# Designing a minibinder against TnpB

The target is the IS66 family insertion sequence element accessory protein TnpB, from bacteria.

Target sequence: MIGLSGIKRFYLYRSSVDMRKSFRGLCGIVNNELKRDPMNGDGYVFINKRRTLIKILVWDRTGYLIYYKRLERGTIEIPATGSNQLSISTLVMMLEGIKLTTIQHRKRYKSGVGIRA

Starting binder: QSLKEIEREFKEIVKEAEGYSPEIQSKVLAVLDILSEVRQASEDKDKKSYRRFVRSFMREYRKLKKELQ

All structures and binding outcomes here are computed predictions, and none has been measured experimentally.

## Helix 1 and the following loop

Q: Does V14F/E18K/Y20D loosen the binder's hold on the target?

A: Yes, the predicted hold weakens, and the variant cannot be placed reliably. Originally, binder Val14 rests against target Val92 and Met93, loop residue Glu18 hydrogen-bonds to target Ser87, and Tyr20 has no steady partner. Crowding by phenylalanine or the charge reversal could be responsible.

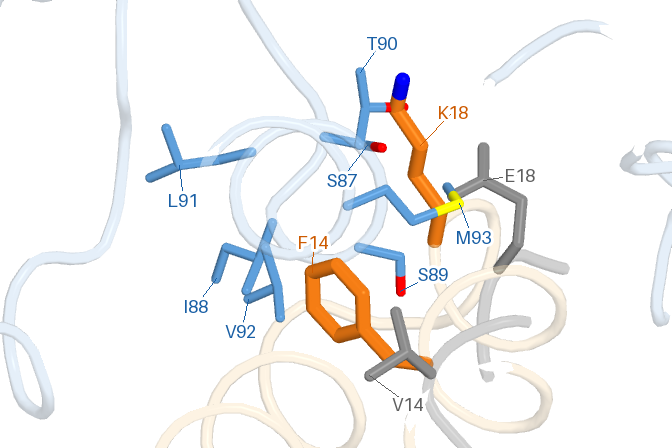
E18K and V14F overlaid on the earlier pose near target Ser87, Val92 and Met93, with old side chains gray, new ones orange and target residues blue. These views use one predicted model apiece and draw its polar contacts as dashes; the discussion ignores those that don't recur across predictions.

Q: Would I regret ordering E7K?

A: Probably, since computed binding gets worse. Binder Glu7 in helix 1 makes no lasting target contact, so the contacts do not explain why lysine leaves the pose uncertain.

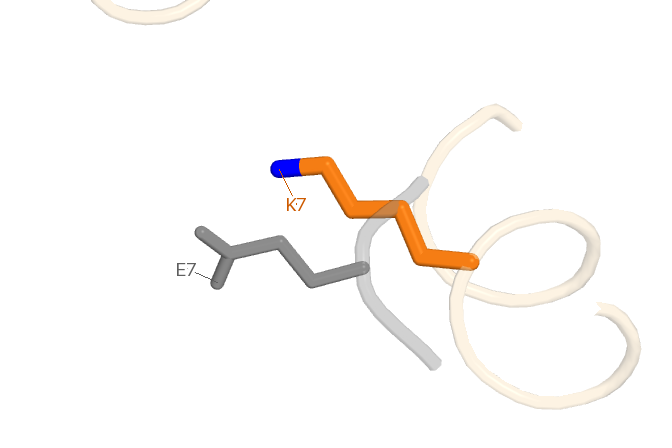
E7K overlaid on the earlier pose, with no target residue close enough to draw.

Q: Before I order G19S/L32M/Q69P, does it hurt binding?

A: Yes, predicted binding suffers, with no dependable pose. All three original residues only graze the target: loop Gly19 near target Arg106 to Arg108, helix 2's Leu32 near target Val92, Leu95 and Glu96, and terminal Gln69 near target Arg116. Such faint contacts identify no culprit.

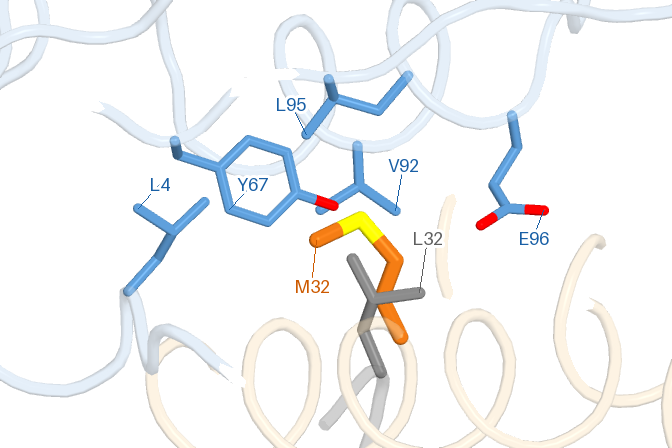
L32M beside target Val92, Leu95 and Glu96.

Q: Is E18T/S26L expected to keep, gain or lose binding?

A: It is likely to lose binding, and its placement is unclear. Threonine may be too short to replace binder Glu18 against target Ser87 and Ser89. However, Ser26 in helix 2, which skims target Ile88, changes too.

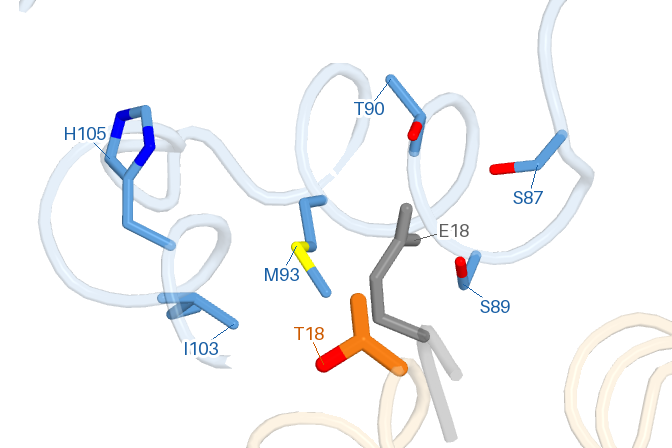
E18T near target Ser87, Ser89 and Met93.

Q: Does K15M reduce the hold?

A: Yes, the modelled hold is reduced. Binder Lys15 in helix 1 lies against target Ile103. Methionine might seem suited to that nonpolar neighbor, yet no convincing complex emerges, and the contacts do not say why.

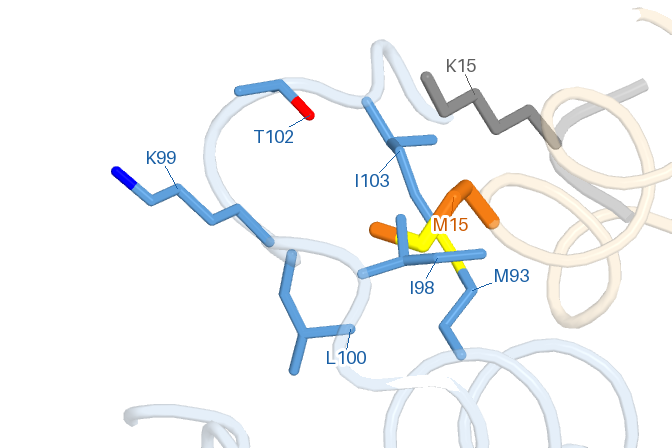
K15M overlaid on the earlier pose near target Ile98 and Ile103.

## Helix 2 and its neighbors

Q: Is K11I/E18Q/D33L an order I would regret?

A: Probably, as predicted binding drops and the pose becomes uncertain. In the starting binder, Lys11 leans on target Ile98, Glu18 bonds to target Ser87, and Asp33 in helix 2 hydrogen-bonds to target Ser5. Leucine's side chain cannot form that last bond, which is one possible cause.

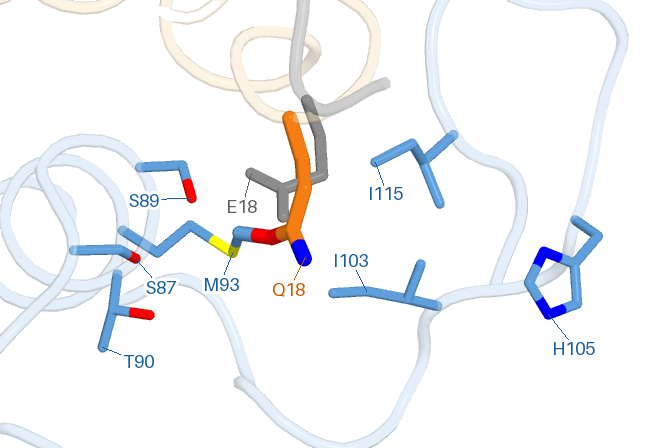
E18Q near target Ser87, Ser89 and Met93.

Q: Would L32K/D33A/R39H harm binding?

A: Yes, computed binding suffers, and no trustworthy pose results. The mutations remove the carboxylate that binder Asp33 offers target Ser5 and the arginine that forms a salt bridge with target Glu96. They also introduce a charge where Leu32 neighbors nonpolar target Val92 and Leu95. Any of these could contribute.

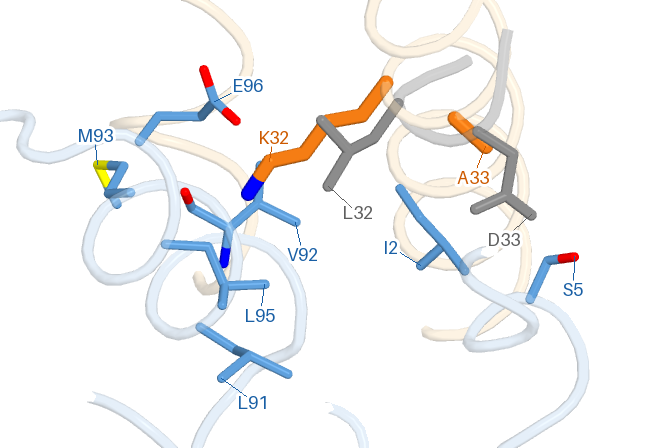
D33A and L32K overlaid on the earlier pose near target Ser5, Val92, Leu95 and Glu96.

Q: Should V14L/L29H/D33Y keep, gain or lose binding?

A: It is predicted to lose binding, without a settled position. Binder Leu29 normally nestles among target Leu4, Ser5, Phe10, Ile88 and Val92, a largely greasy patch that plausibly suits histidine poorly. Enlarging binder Val14 and Asp33 at the same time clouds the cause.

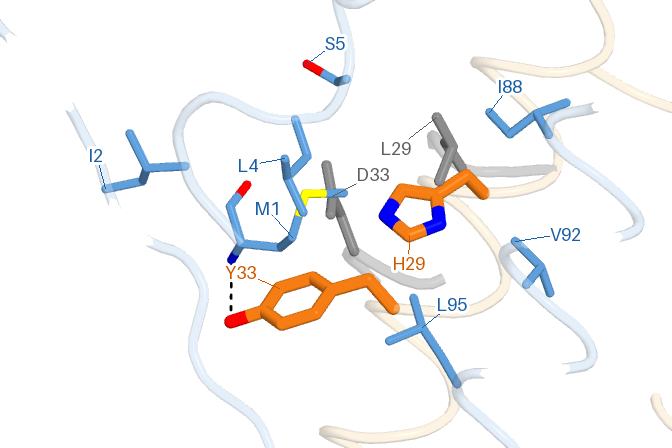
L29H and D33Y near target Leu4, Ser5, Ile88 and Val92.

Q: Does F10Y/V14L/P22Y weaken the grip?

A: Yes, the predicted grip weakens and the placement is doubtful. Binder Phe10 and Val14 both touch target Val92, while Pro22 in helix 2 brushes target Ile88. Every replacement is larger, so crowding is possible.

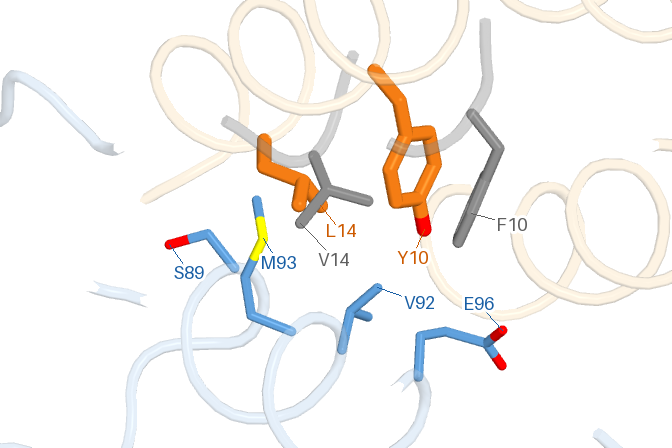
V14L and F10Y near target Val92, Met93 and Glu96.

Q: Would I be sorry to have ordered L32Y?

A: No, it improves predicted binding and becomes the best design so far. Where binder Leu32 only grazed target Val92, Leu95 and Glu96, tyrosine sits against them and hydrogen-bonds to target Lys69 and Glu96. Binder Asp33 also gains a bond to target Ser5's backbone. A ring tipped with a hydroxyl seems to suit this nonpolar surface with a charged rim, a combination the earlier methionine and lysine lack.

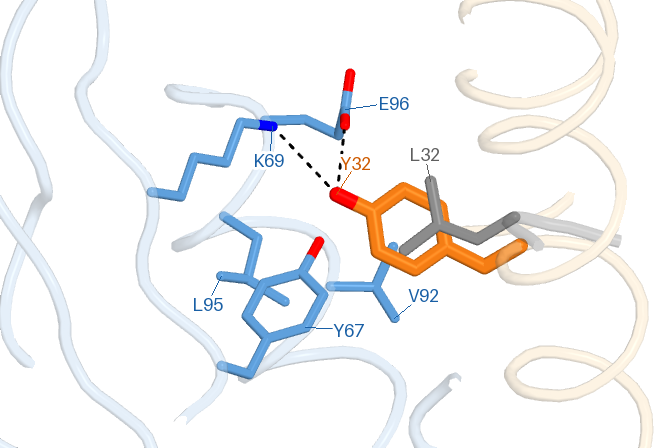
L32Y beside target Lys69, Val92, Leu95 and Glu96.

## The turn between helices and the outer positions

Q: Before V14Q/S21W/Q25E goes on the order sheet, does it hurt binding?

A: Yes, predicted binding falls far below the best design so far, with no credible pose. Binder Gln25 in helix 2 hydrogen-bonds to target Ser89, including its backbone, and glutamate lacks the amide's ability to donate such bonds. Glutamine at 14 also brings polarity to target Val92 and Met93, and bulky tryptophan replaces loop Ser21, which had no steady contact. Their effects cannot be separated.

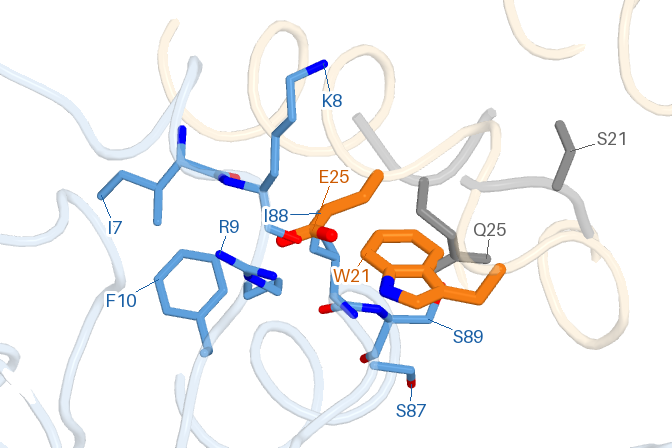
S21W and Q25E overlaid on the earlier pose near target Ser87, Ile88 and Ser89.

Q: Will V14L/G19V keep, gain or lose binding?

A: It is expected to lose binding. Binder Val14 touches target Ser89, Val92 and Met93, whereas leucine retains only Val92, and binder Gln25 loses a bond to target Ser89. Position 19 merely shifts its faint contact from target Tyr109 to His105. Leucine may fit poorly, though replacing a flexible loop glycine could also matter.

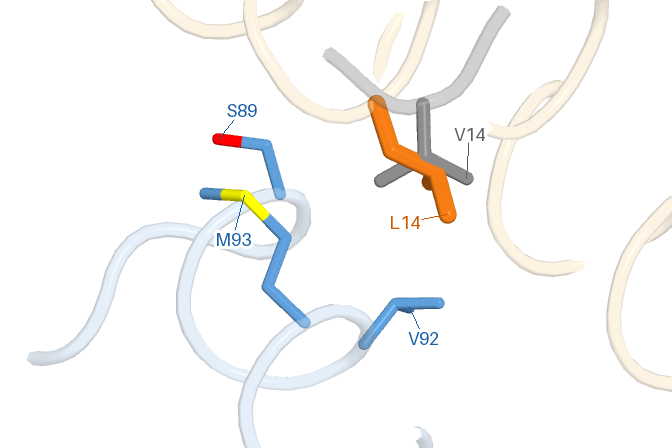
V14L beside target Ser89, Val92 and Met93.

Q: Does E37V/R39A lessen the hold?

A: Yes, the computed hold lessens and the pose is unresolved. In helix 2, binder Glu37 touches target Met1, and Arg39 pairs with target Glu96 despite the like charge of nearby target Lys69. Losing that salt bridge may outweigh any relief from repulsion, although R39A is not tested alone.

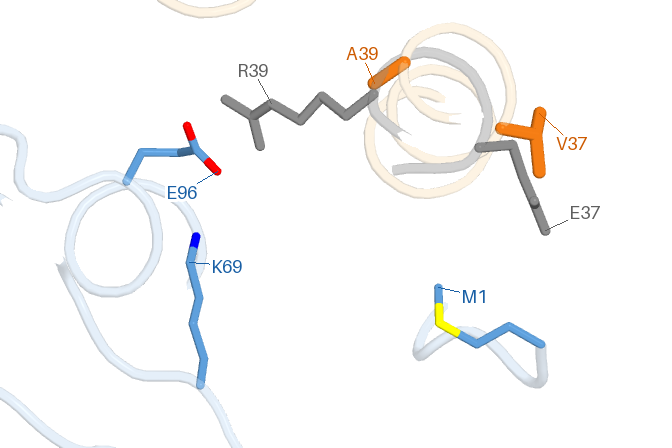
R39A and E37V near target Met1, Lys69 and Glu96.

Q: Would ordering K66R be cause for regret?

A: Not really: predicted binding is about the same, and the mutation is not carried forward. Neither lysine nor arginine at this helix 3 position steadily engages the target. Binder Lys15 regains contact with target Ile103, to no evident benefit.

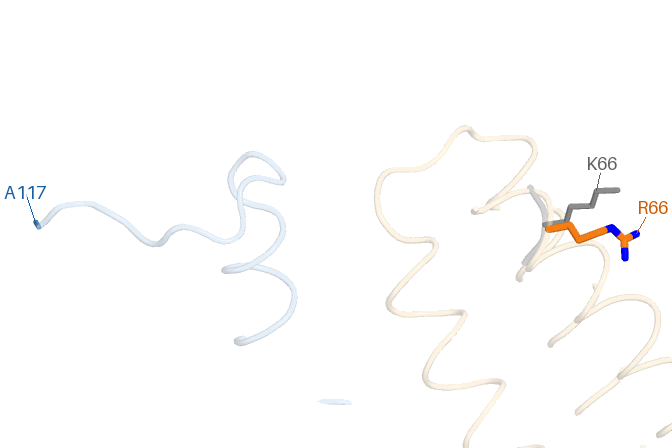
K66R near target Ala117.

Q: Before I request S26Q/E43A, does it damage binding?

A: No, it is predicted to help, and both mutations join the best design so far. Binder Ser26 only skimmed target Ile88, but the longer glutamine hydrogen-bonds to the backbone of target Gly6 and Ile7. Position 43, later in helix 2, has no steady contact either way, while binder Gln40 now touches target Met1. Gln26 is the likelier contributor, but it is not isolated.

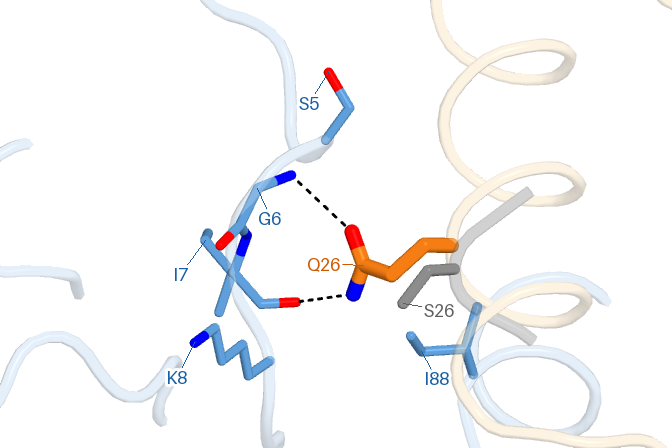
S26Q beside target Gly6, Ile7 and Ile88.

## Around target Ile88 and Val92

Q: Is K11Q/L29V likely to keep, gain or lose binding?

A: It is predicted to lose a great deal. Binder Gln11 keeps lysine's contact with target Ile98 and adds a hydrogen bond to target Glu96, but Val29 no longer reaches target Phe10. Although binder Glu18 gains contact with target Ser87, binder Phe10 leaves target Val92, and binder Val14 and Gln25 lose contacts with target Ser89. The shorter valine may underfill the patch and unsettle its neighbors.

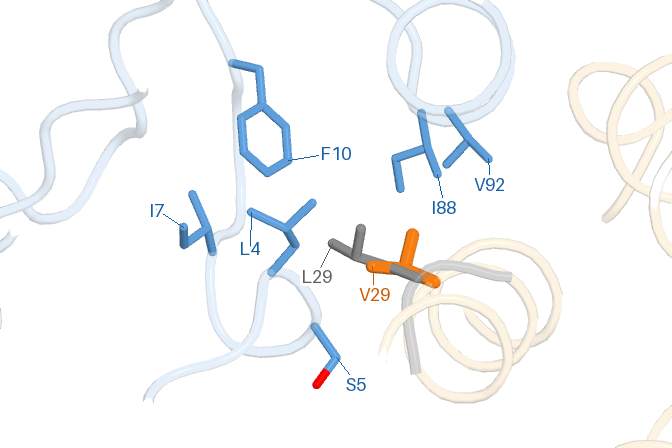
L29V among target Leu4, Ser5, Phe10 and Ile88.

Q: Does Y20K/V28L/K45Y reduce the hold on the target?

A: No, the predicted hold becomes firmer, and all three mutations are kept. Binder Val28 in helix 2 was only brushing target Val92, whereas leucine rests against target Ser89. Binder Glu18 gains contact with target Met93, and Gln25 bonds to target Ile88's backbone. Leucine may fill the space better, but loop positions 20 and 45, without steady contacts before or after, could act indirectly.

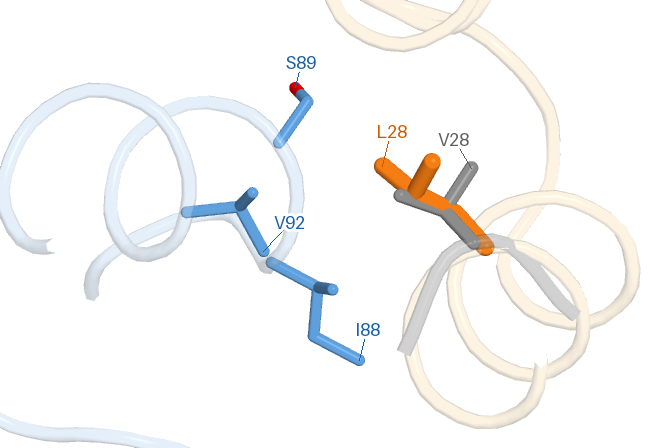
V28L beside target Ile88, Ser89 and Val92.

Q: Is L29N something I would regret ordering?

A: Very probably, because computed binding gets far worse. Asparagine hydrogen-bonds to target Leu4's backbone but gives up leucine's packing against target Leu4 and Phe10. Binder Tyr32 loses target Leu95, Asp33 loses contacts with target Gly3 and Leu4, and Glu7 nears the like-charged target Glu96. Together with the histidine and valine variants, this suggests that the site needs leucine's nonpolar bulk.

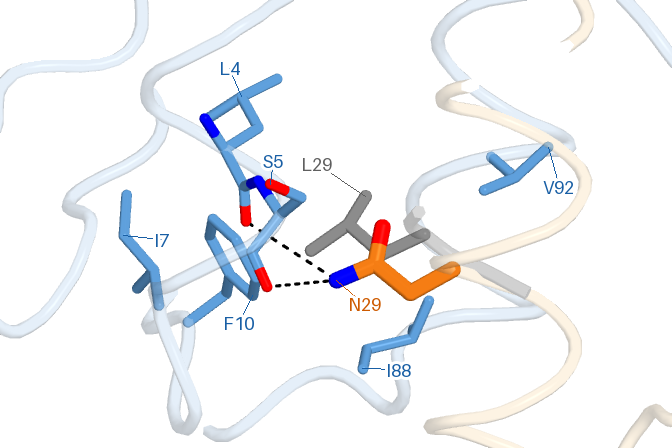
L29N among target Leu4, Ser5, Phe10 and Ile88.

Q: If I order E7K/V14A, does binding suffer?

A: Yes, predicted binding declines, and the best design so far stands. Alanine only grazes target Val92 and Met93, which binder Val14 had covered. Binder Phe10 and Leu28 gain contacts, but Glu18 loses target Met93, and the bonds from Gln25 to target Ile88 and Tyr32 to target Glu96 disappear. Alanine may be too small, yet E7K, still without a steady contact, was also unfavorable alone.

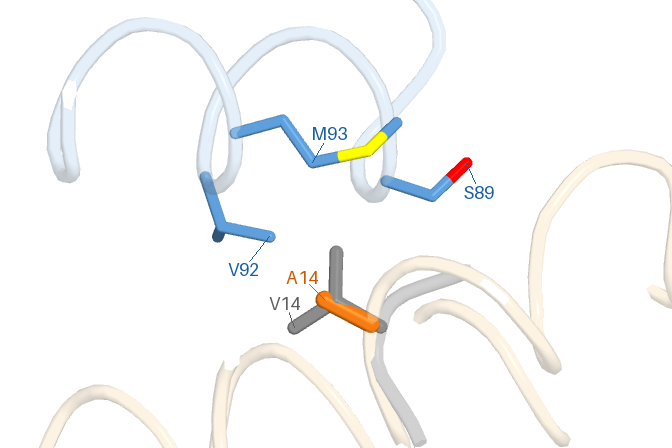
V14A beside target Ser89, Val92 and Met93.

## What the target wants from a binder

The best design overall carries Y20K/S26Q/V28L/L32Y/E43A/K45Y. It is predicted to bind far better than the starting binder, with a confidently modelled interface.

Final binder: QSLKEIEREFKEIVKEAEGKSPEIQQKLLAVYDILSEVRQASADYDKKSYRRFVRSFMREYRKLKKELQ

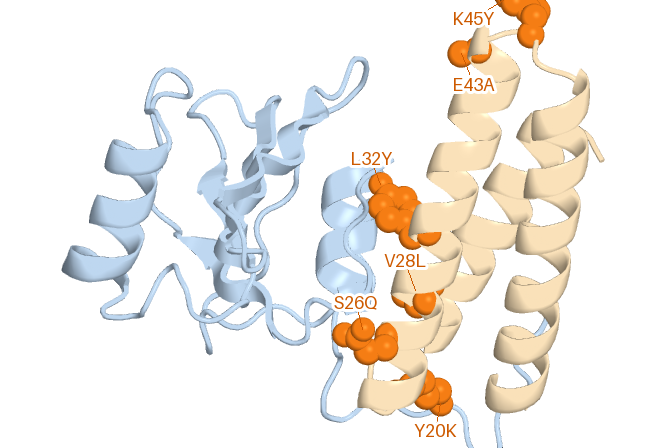
The final complex, with the target pale blue, the binder pale orange and side chains that differ from the start as orange spheres.

The predictions favor a nonpolar center. Binder Leu29 fills the patch around target Leu4, Phe10 and Ile88, while binder Phe10 and Val14 cover target Val92 and binder Leu28 meets target Ser89. Tyrosine suits position 32, spanning target Val92 and Leu95 and bonding to target Lys69 and Glu96. The single mutations at 29 and 32 give the clearest evidence.

Around this center, the models favor polar side chains with specific partners. Binder Gln25 bonds to target Ile88 and Ser89, Gln26 to target Ile7's backbone, Asp33 to target Leu4 and Ser5, and Arg39 to target Glu96. Binder Lys11, Glu18 and Glu37 add contacts with target Ile98, Met93 and Met1, respectively.

The predictions discourage smaller or polar residues at binder position 29, where a new hydrogen bond does not compensate for lost packing. They also argue against replacing binder Val14, Glu18, Gln25, Asp33 or Arg39, though these change only alongside other mutations. Finally, E7K and K15M are each predicted to weaken binding, so a position with little target contact is not necessarily free to change.